Nanobody replacements against a Mesorhizobium DUF982 protein

The target is a DUF982 domain-containing protein from Mesorhizobium, and the sequence used here may be a single domain of it.

Target sequence: MTDRKSFDSPVKLQVGGDKTLRTVKSVEGACEVLIDWPHARRGPFYQSAREVVEAAIAGTATPQQAREAFAALAAHAGVIVDE

Starting nanobody (VHH), 126 residues: QVQLVESGGGLVQAGGSLRLSCAASGNISSFRFMGWYRQTPGSQRELVATILRLGLSGAGNTNYVDSVKGRFTISGDNAKNTVYLQMSSLKPEDTAVYYCNLFQWDSSRGRYANYWGQGTQVTVSS

Here is the predicted structure of the unmutated complex.
């Protein structure tokens, strides 16, 4: 298995105080965003997305499942860029 | 096109238990968050527990806010688009209106959307 498990479609979101556009194309990319997720915003949606992304890294969830959980988190947090 | 129907609220003594139910109908995605929020007068609606479904099979991924961990259990019947909140060891501070929530992709609008039930009152007396 590769270190970088690709999503079928990217997740675009704005991160940081300057609203920098980030295009996330893989499970590893989602993991990188989650590592920097603001601690004050780490509620149940964050916990669910983190768990699914970790499962996808471990091979017990699919990259698409990780994509969906991550996209839902970004949308719930109000940082997703609509596609 | 989405409807959420809650039930199971009521009055209970501290230390008691209640079970809330919420059935979702209409255009329900197999990839969705469902869960429970609660609200007291003068406060924002707060998330209590979530269950994430990632398709037609497999156990739902559940998560809770710290104040209810070990006392509340969210569960669901994926085939019926129904979630439950088993509340145990209830405290007066759990008194609130509890709202069922569905958060999913809305293909007709091309964005994620929240759907809410009407709310059910839970009152815990000391």
């Amino acid at each position: 298995m590769t270190d970088r498990k690709s999503f079928d479609s990217p997740v675009k979101l704005q991160v940081g105080g300057d609203k920098t556009l980030r295009t996330v194309k893989s499970v590893e990319g989602a993991c990188e965003v989650l590592i920097d997720w603001p601690h004050a915003r780490r509620g149940p949606f964050y916990q669910s997305a983190r768990e699914v992304v970790e499962a996808a890294i471990a091979g017990t969830a699919t990259p698409q499942q990780a994509r969906e959980a991550f996209a839902a988190l970004a949308a719930h947090a109000g940082v997703i860029v609509d596609e | 096109q989405v409807q959420l129907v809650e039930s199971g609220g009521g009055l209970v003594q501290a230390g008691g238990s209640l079970r809330l139910s919420c059935a979702a109908s209409g255009n329900i995605s197999s990839f969705r968050f469902m869960g429970w929020y609660r609200q007291t007068p003068g406060s924002q609606r707060e998330l209590v527990a979530t269950i994430l479904r990632l398709g037609l099979s497999g156990a739902g991924n559940t998560n809770y806010v710290d104040s209810v961990k070990g006392r509340f259990t969210i569960s669901g019947d994926n085939a019926k688009n129904t979630v439950y909140l088993q509340m145990s060891s209830l405290k007066p501070e759990d008194t609130a209106v509890y709202y069922c929530n569905l958060f999913q992709w809305d293909s007709s609008r091309g964005r994620y959307a929240n759907y809410w039930g009407q709310g059910t009152q839970v009152t815990v007396s000391s």

The site is mostly helical. One stretch of the target presents P44, F45, Q47, S48, E51 and V52, another presents Q65, E68, A69, A71, A72, A75 and H76, and I80 and E83 lie in loop regions. Numbering runs sequentially along each chain and follows no antibody scheme.

All structures and binding outcomes here are computed, so experiments might show something different. Every replacement is made in the binder, and each design is compared with the baseline, the best design up to that point.

1. Binder R32 in CDR1 and L56 in CDR2 make no lasting contact with the target. Does R32Y+L56G reduce the binder's affinity? Result: No, predicted affinity increases, and this design becomes the baseline. Neither new residue engages the target, and binder N61 loses its hydrogen bond to target S48. The contacts do not explain the gain, and neither replacement can be credited alone.

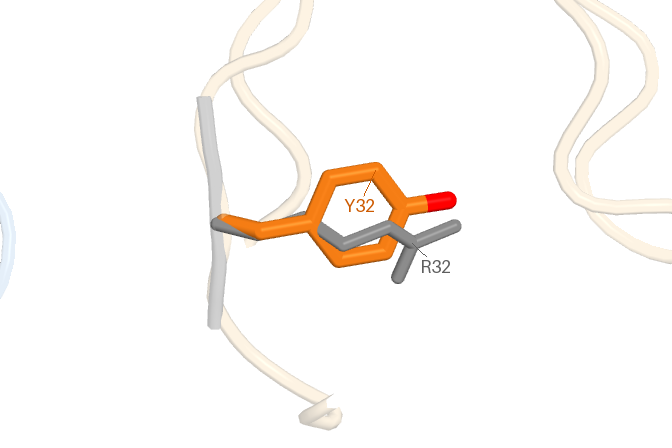
R32Y, with the old side chain gray and the new one orange; target residues, blue in close-ups, are too distant to appear here. These views use one predicted model apiece and draw its polar contacts as dashes; the text counts only contacts that most of the models share.

2. Binder L52 in CDR2 just grazes target S48, V52 and A69. Good or bad for binding: L52S? Result: Bad, with a large predicted loss. The binder can no longer be placed reliably on the target. Leucine may fill a mostly nonpolar space or support CDR2 in a way that small, polar serine cannot.

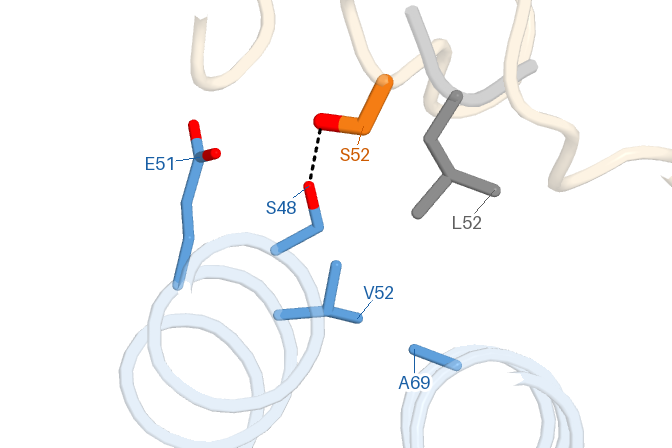
L52S beside target S48, E51, V52 and A69.

3. The baseline still has L52 lightly touching target S48, V52 and A69. Would L52P disrupt binding? Result: Yes, modelled binding is severely disrupted, and no dependable bound arrangement emerges. Proline is nonpolar, but it has less reach and restricts the backbone. Together with serine, it suggests that leucine's size and shape matter here.

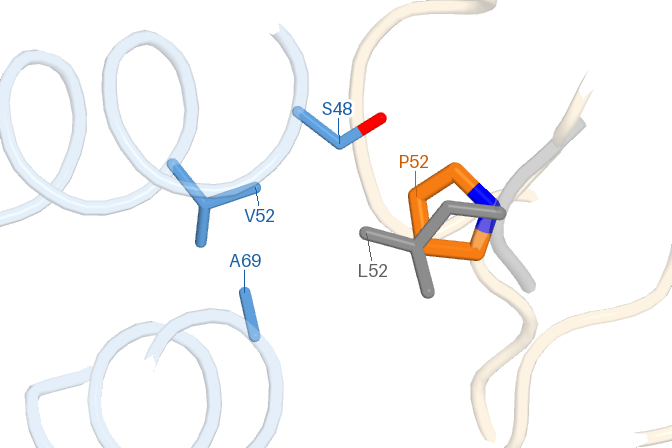
L52P with target S48, V52 and A69.

4. Binder F103 in CDR3 rests against target F45, A72, A75 and H76. Does F103P reduce affinity? Result: Yes, predicted affinity falls sharply, and the binder's position becomes uncertain. The phenyl ring bridges both helical stretches, a span that proline probably cannot cover.

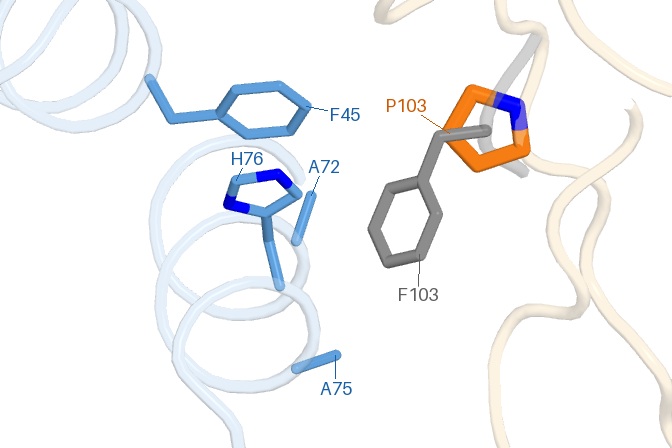
F103P laid onto the earlier design's pose, with target F45, A72, A75 and H76.

5. Binder F33 in CDR1 lies against target F45, S48 and A72, while binder S57 in CDR2 has no stable partner. Good or bad for binding: F33I+S57L? Result: Bad, as predicted binding weakens. L57 reaches target Q65, but I33 keeps only target F45. Losing the ring's broad coverage may outweigh the added contact, though this design does not separate the two effects.

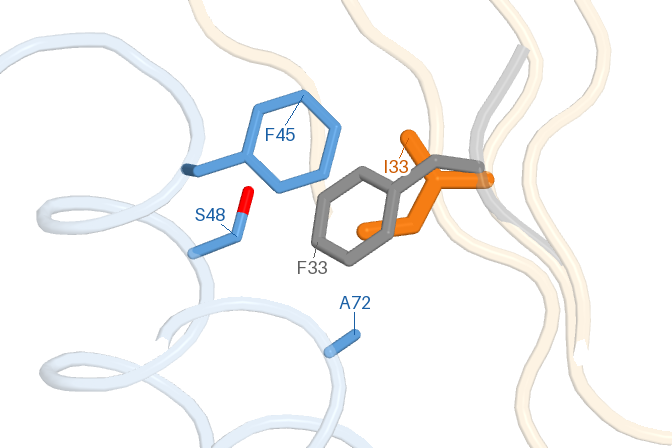
F33I with target F45, S48 and A72.

6. Binder L54 in CDR2 sits against target V52 and Q65. Would L54R disrupt binding? Result: Yes, the predicted disruption is large, leaving no trustworthy picture of the complex. A long, charged arginine is probably a poor substitute for leucine next to a nonpolar valine.

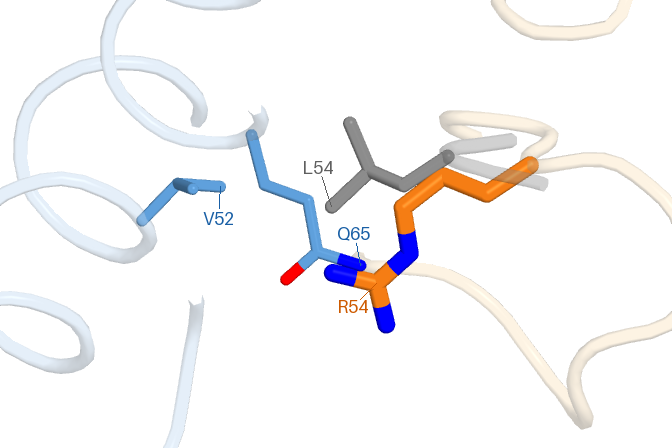
L54R beside target V52 and Q65.

7. Binder G55 in CDR2 only brushes target Q65. Does G55L reduce affinity? Result: Yes, computed affinity drops steeply. L55 finds no lasting contact, and although binder F31 gains target A69, binder L54 comes away from target V52. The bulky side chain may shift the loop and displace its neighbour.

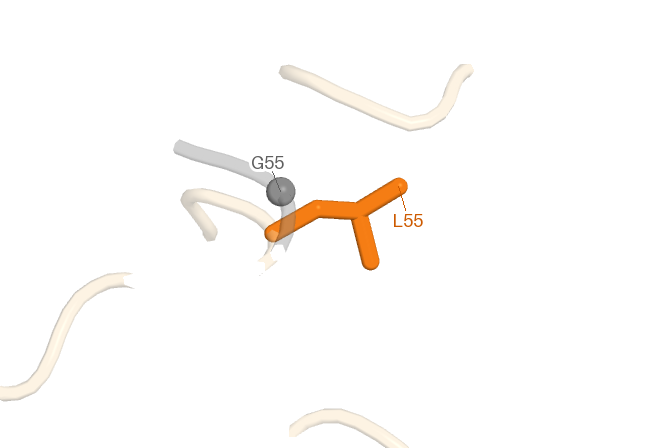
G55L, with no target residue near enough to draw.

8. The ring of binder F33 covers target F45, S48 and A72. Good or bad for binding: F33G? Result: Very bad, according to the prediction, which settles on no clear binding mode. Glycine removes the whole side chain, probably leaving a hollow in the interface and loosening the backbone.

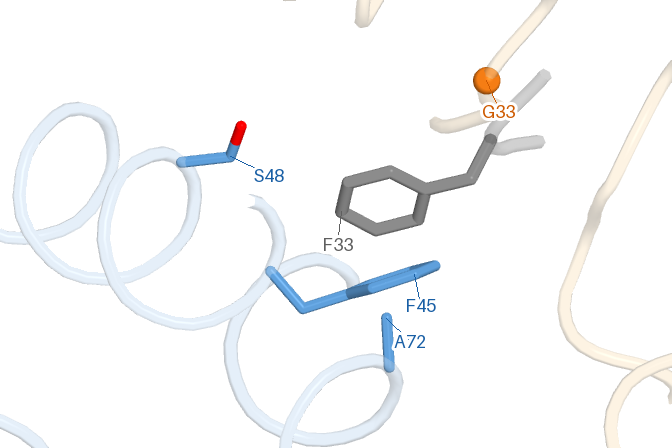
F33G facing target F45, S48 and A72.

9. Binder F31 in CDR1 contacts target Q65 and E68, and binder Y112 in CDR3 lies across target A71, A72 and A75. Would F31R+Y112L disrupt binding? Result: Yes, binding is expected to be far weaker, and the new contacts cannot be read reliably. Both replacements remove flat rings that probably suit this alanine-rich helix, but their shares of the loss are unknown.

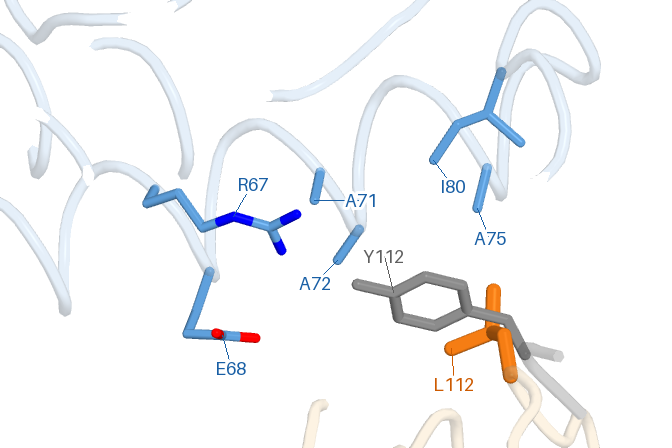
Y112L laid onto the earlier design's pose, with target R67, E68, A71, A72, A75 and I80.

10. Binder F103 nestles among target F45, A72, A75 and H76. Does F103S reduce affinity? Result: Yes, predicted affinity decreases greatly, with no convincing placement of the binder. Serine lacks proline's backbone restriction and still fares badly, so the missing ring is the likeliest common cause.

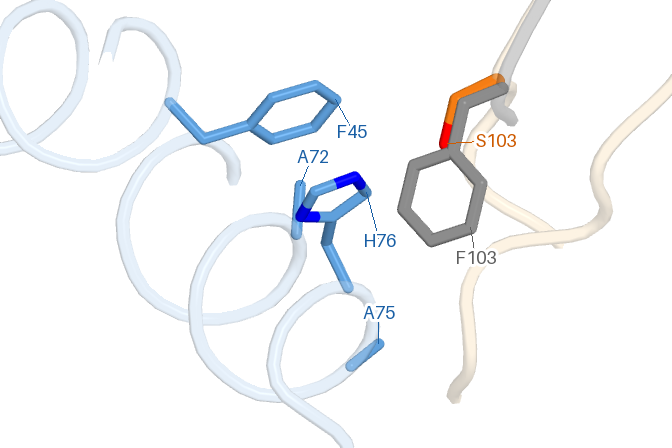
F103S laid onto the earlier design's pose, near target F45, A72, A75 and H76.

11. Binder F33 meets target F45, S48 and A72. Good or bad for binding: F33W? Result: Bad, by a wide predicted margin. W33 touches the same target residues, but binder T50 in CDR2 loses target P44. The larger ring may push nearby surfaces apart, which suggests that aromatic character alone is not enough.

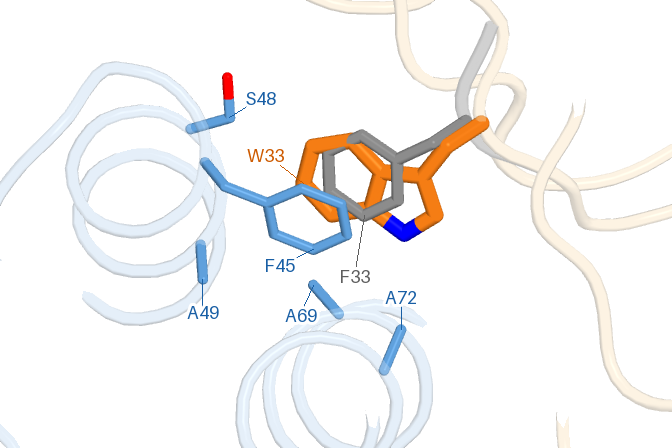
F33W among target F45, S48, A49, A69 and A72.

12. Binder Y112 covers target A71, A72 and A75. Would Y112F disrupt binding? Result: Yes, modelled binding suffers heavily. F112 keeps those alanine contacts, while binder L54 loses target V52. The hydroxyl may help position the ring or its loop, but the local contacts do not explain so large a loss.

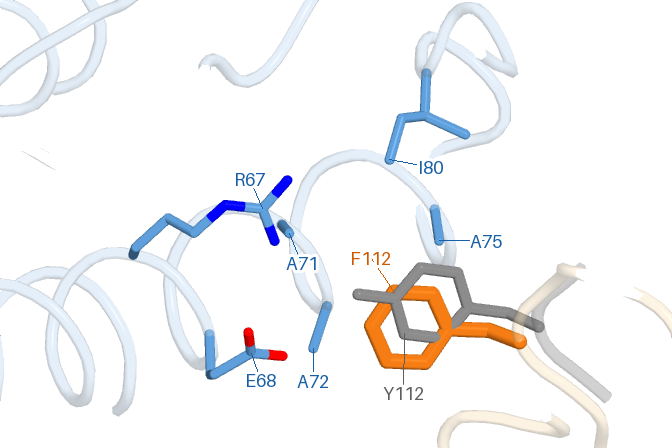
Y112F with target R67, E68, A71, A72, A75 and I80.

13. Binder F33 presses against target F45, S48 and A72, and binder G55 skims target Q65. Does F33T+G55P reduce affinity? Result: Yes, predicted affinity is much lower, and the bound arrangement is unresolved. Small, polar threonine probably cannot fill the ring's space, though this design alone cannot assign the loss to either replacement.

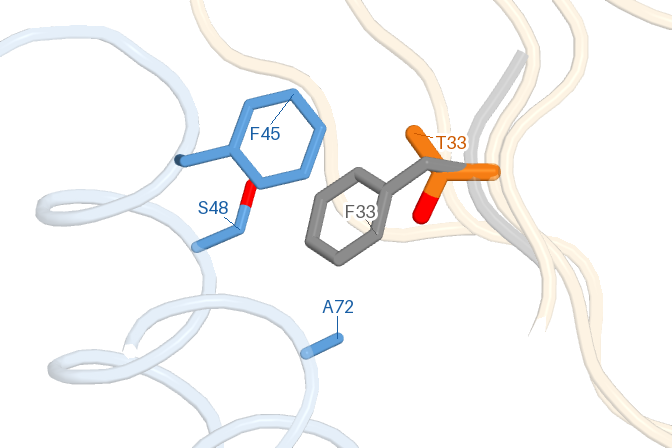
F33T laid onto the earlier design's pose, with target F45, S48 and A72.

14. Binder F33 contacts target F45, S48 and A72, while binder L54 contacts target V52 and Q65. Good or bad for binding: F33D+L54F? Result: Bad, with a large computed loss and no reliable fit to the target. Aspartate would bring charge into a largely nonpolar patch, and phenylalanine might crowd the space that leucine occupies. Either or both could be responsible.

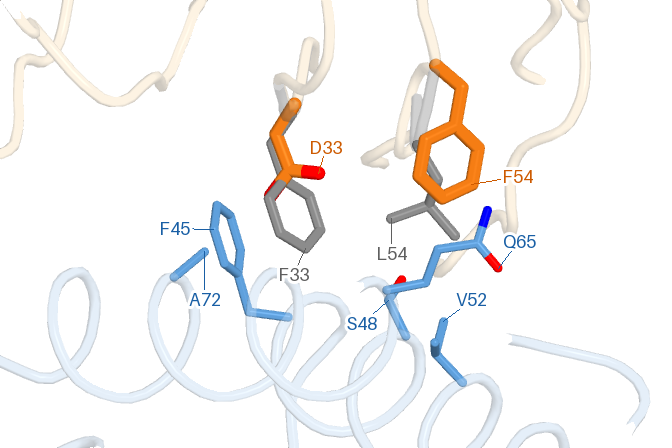
F33D+L54F laid onto the earlier design's pose, with target F45, S48, V52, Q65 and A72.

15. Binder G55 makes only glancing contact with target Q65. Would G55P alone disrupt binding? Result: No, it enhances predicted binding and joins R32Y+L56G in the baseline. The P55 backbone forms a hydrogen bond with target Q65. Binder F31 also gains target A72, while binder T50 loses target F45. Proline may hold CDR2 in a useful shape that neither glycine nor leucine enforces. This also points to F33T as the likely problem in design 13.

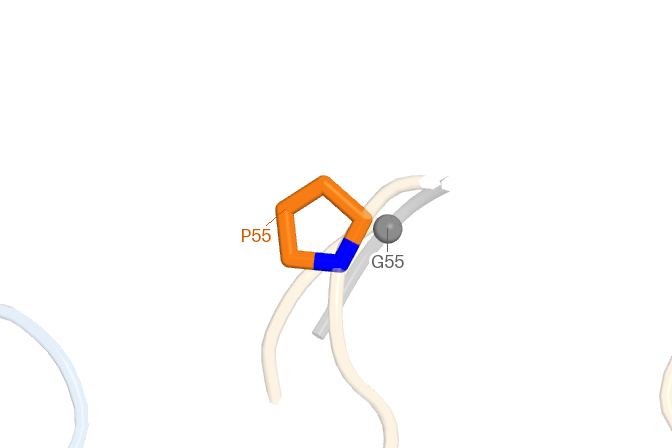
G55P, with no target residue within drawing distance.

16. In the new baseline, binder F33 still rests on target F45, S48 and A72. Does F33I alone reduce affinity? Result: Yes, predicted affinity falls a long way. I33 retains only target F45, although binder T50 regains contact with that residue too. Isoleucine is nonpolar, but its branched shape apparently lacks the reach to cover target S48 and A72.

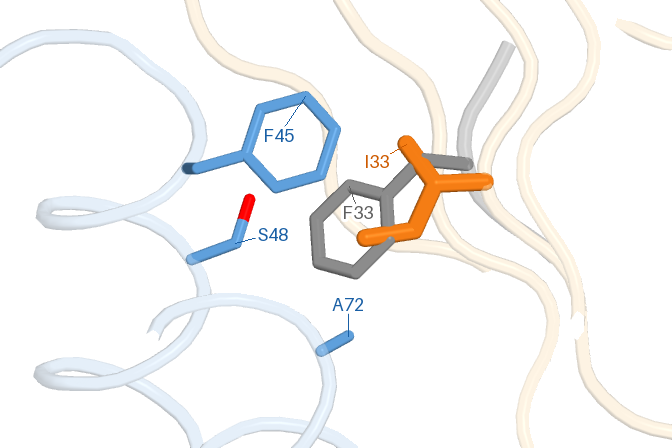
F33I beside target F45, S48 and A72.

17. Binder F33 spans target F45, S48 and A72, whereas binder G110 in CDR3 has no persistent contact. Good or bad for binding: F33I+G110R? Result: Bad, with far weaker binding predicted. Again I33 keeps just target F45, which binder T50 also regains. R110 faintly touches target D82, and any attraction between their charges seems too small to make up for the ring.

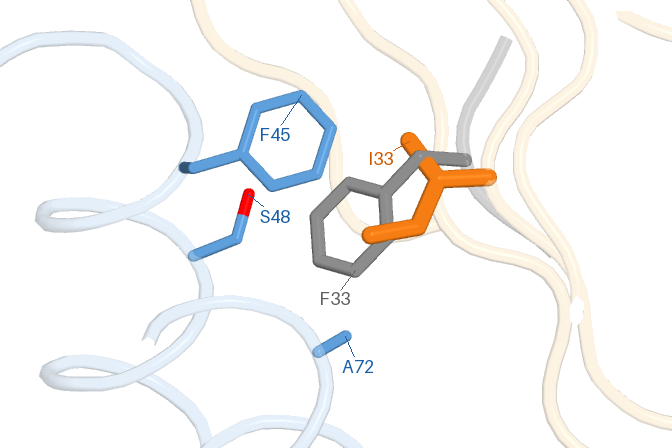
The F33I replacement near target F45, S48 and A72.

18. Binder F33 touches target F45, S48 and A72, and binder S57 has no regular partner. Would F33I+S57L disrupt binding now that P55 is present? Result: Yes, modelled binding is strongly disrupted. L57 meets target Q65 and binder N61 settles against target E51, but I33 again holds only target F45. Contacts added elsewhere do not appear to replace those of F33.

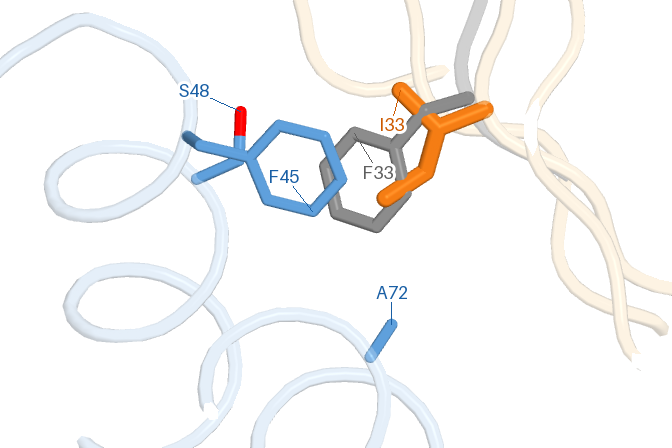
F33I shown against target F45, S48 and A72.

19. Neither S57 nor G58 in the binder's CDR2 engages the target consistently. Does S57L+G58D reduce affinity? Result: No, predicted affinity seems steady, and the baseline stays as it is. L57 just brushes target Q65 and D58 finds no stable partner. These positions may be too peripheral to matter much, although opposing effects could also cancel.

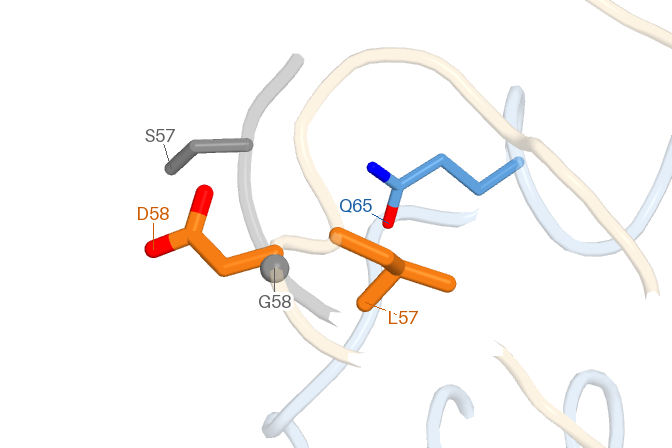
S57L+G58D near target Q65, with the old binder laid onto the new pose.

The best design overall is design 15, which carries R32Y+G55P+L56G. It is predicted to bind far better than the starting nanobody, and its interface is modelled with moderate confidence.

Final sequence: QVQLVESGGGLVQAGGSLRLSCAASGNISSFYFMGWYRQTPGSQRELVATILRLPGSGAGNTNYVDSVKGRFTISGDNAKNTVYLQMSSLKPEDTAVYYCNLFQWDSSRGRYANYWGQGTQVTVSS

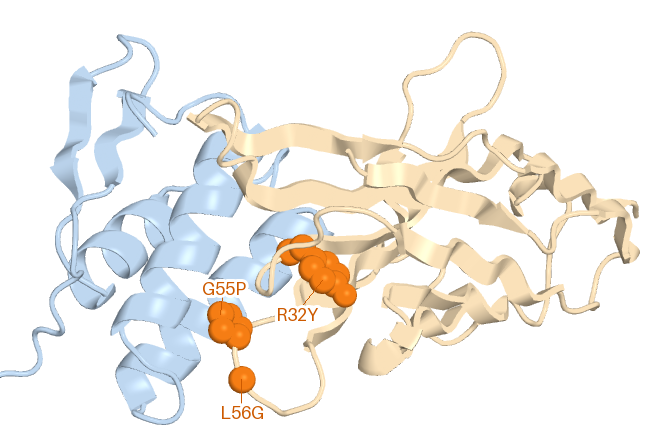
The whole final complex, with the target pale blue, the binder pale orange and the side chains that differ from the start as orange spheres.

Against this target, the predictions favor aromatic rings laid over target F45 and the alanine-rich helix. Binder position 33 does best with phenylalanine, since glycine, isoleucine and tryptophan each fall well short. Binder F103 bridges target F45, A72, A75 and H76, and position 112 prefers tyrosine even to phenylalanine. In the final complex, binder F31 covers target E68, A69 and A72, though it is never tested alone, and binder W105 and Y112 reach target E83.

In CDR2, the predictions favor leucine at 52, leucine at 54 against target V52 and Q65, and proline at 55 with its backbone bonded to target Q65. R32Y+L56G helps as a pair without steady contact. The framework supplies polar contacts that no replacement probes: binder Y37 hydrogen-bonds to target H76, and binder N61 and N63 to target S48 and E51.

The changes to avoid, on these predictions, are removing the central rings, enlarging the ring at 33, and placing serine or proline at 52, arginine at 54 or leucine at 55. New contacts from binder positions 57 or 110 are not expected to compensate for giving up F33.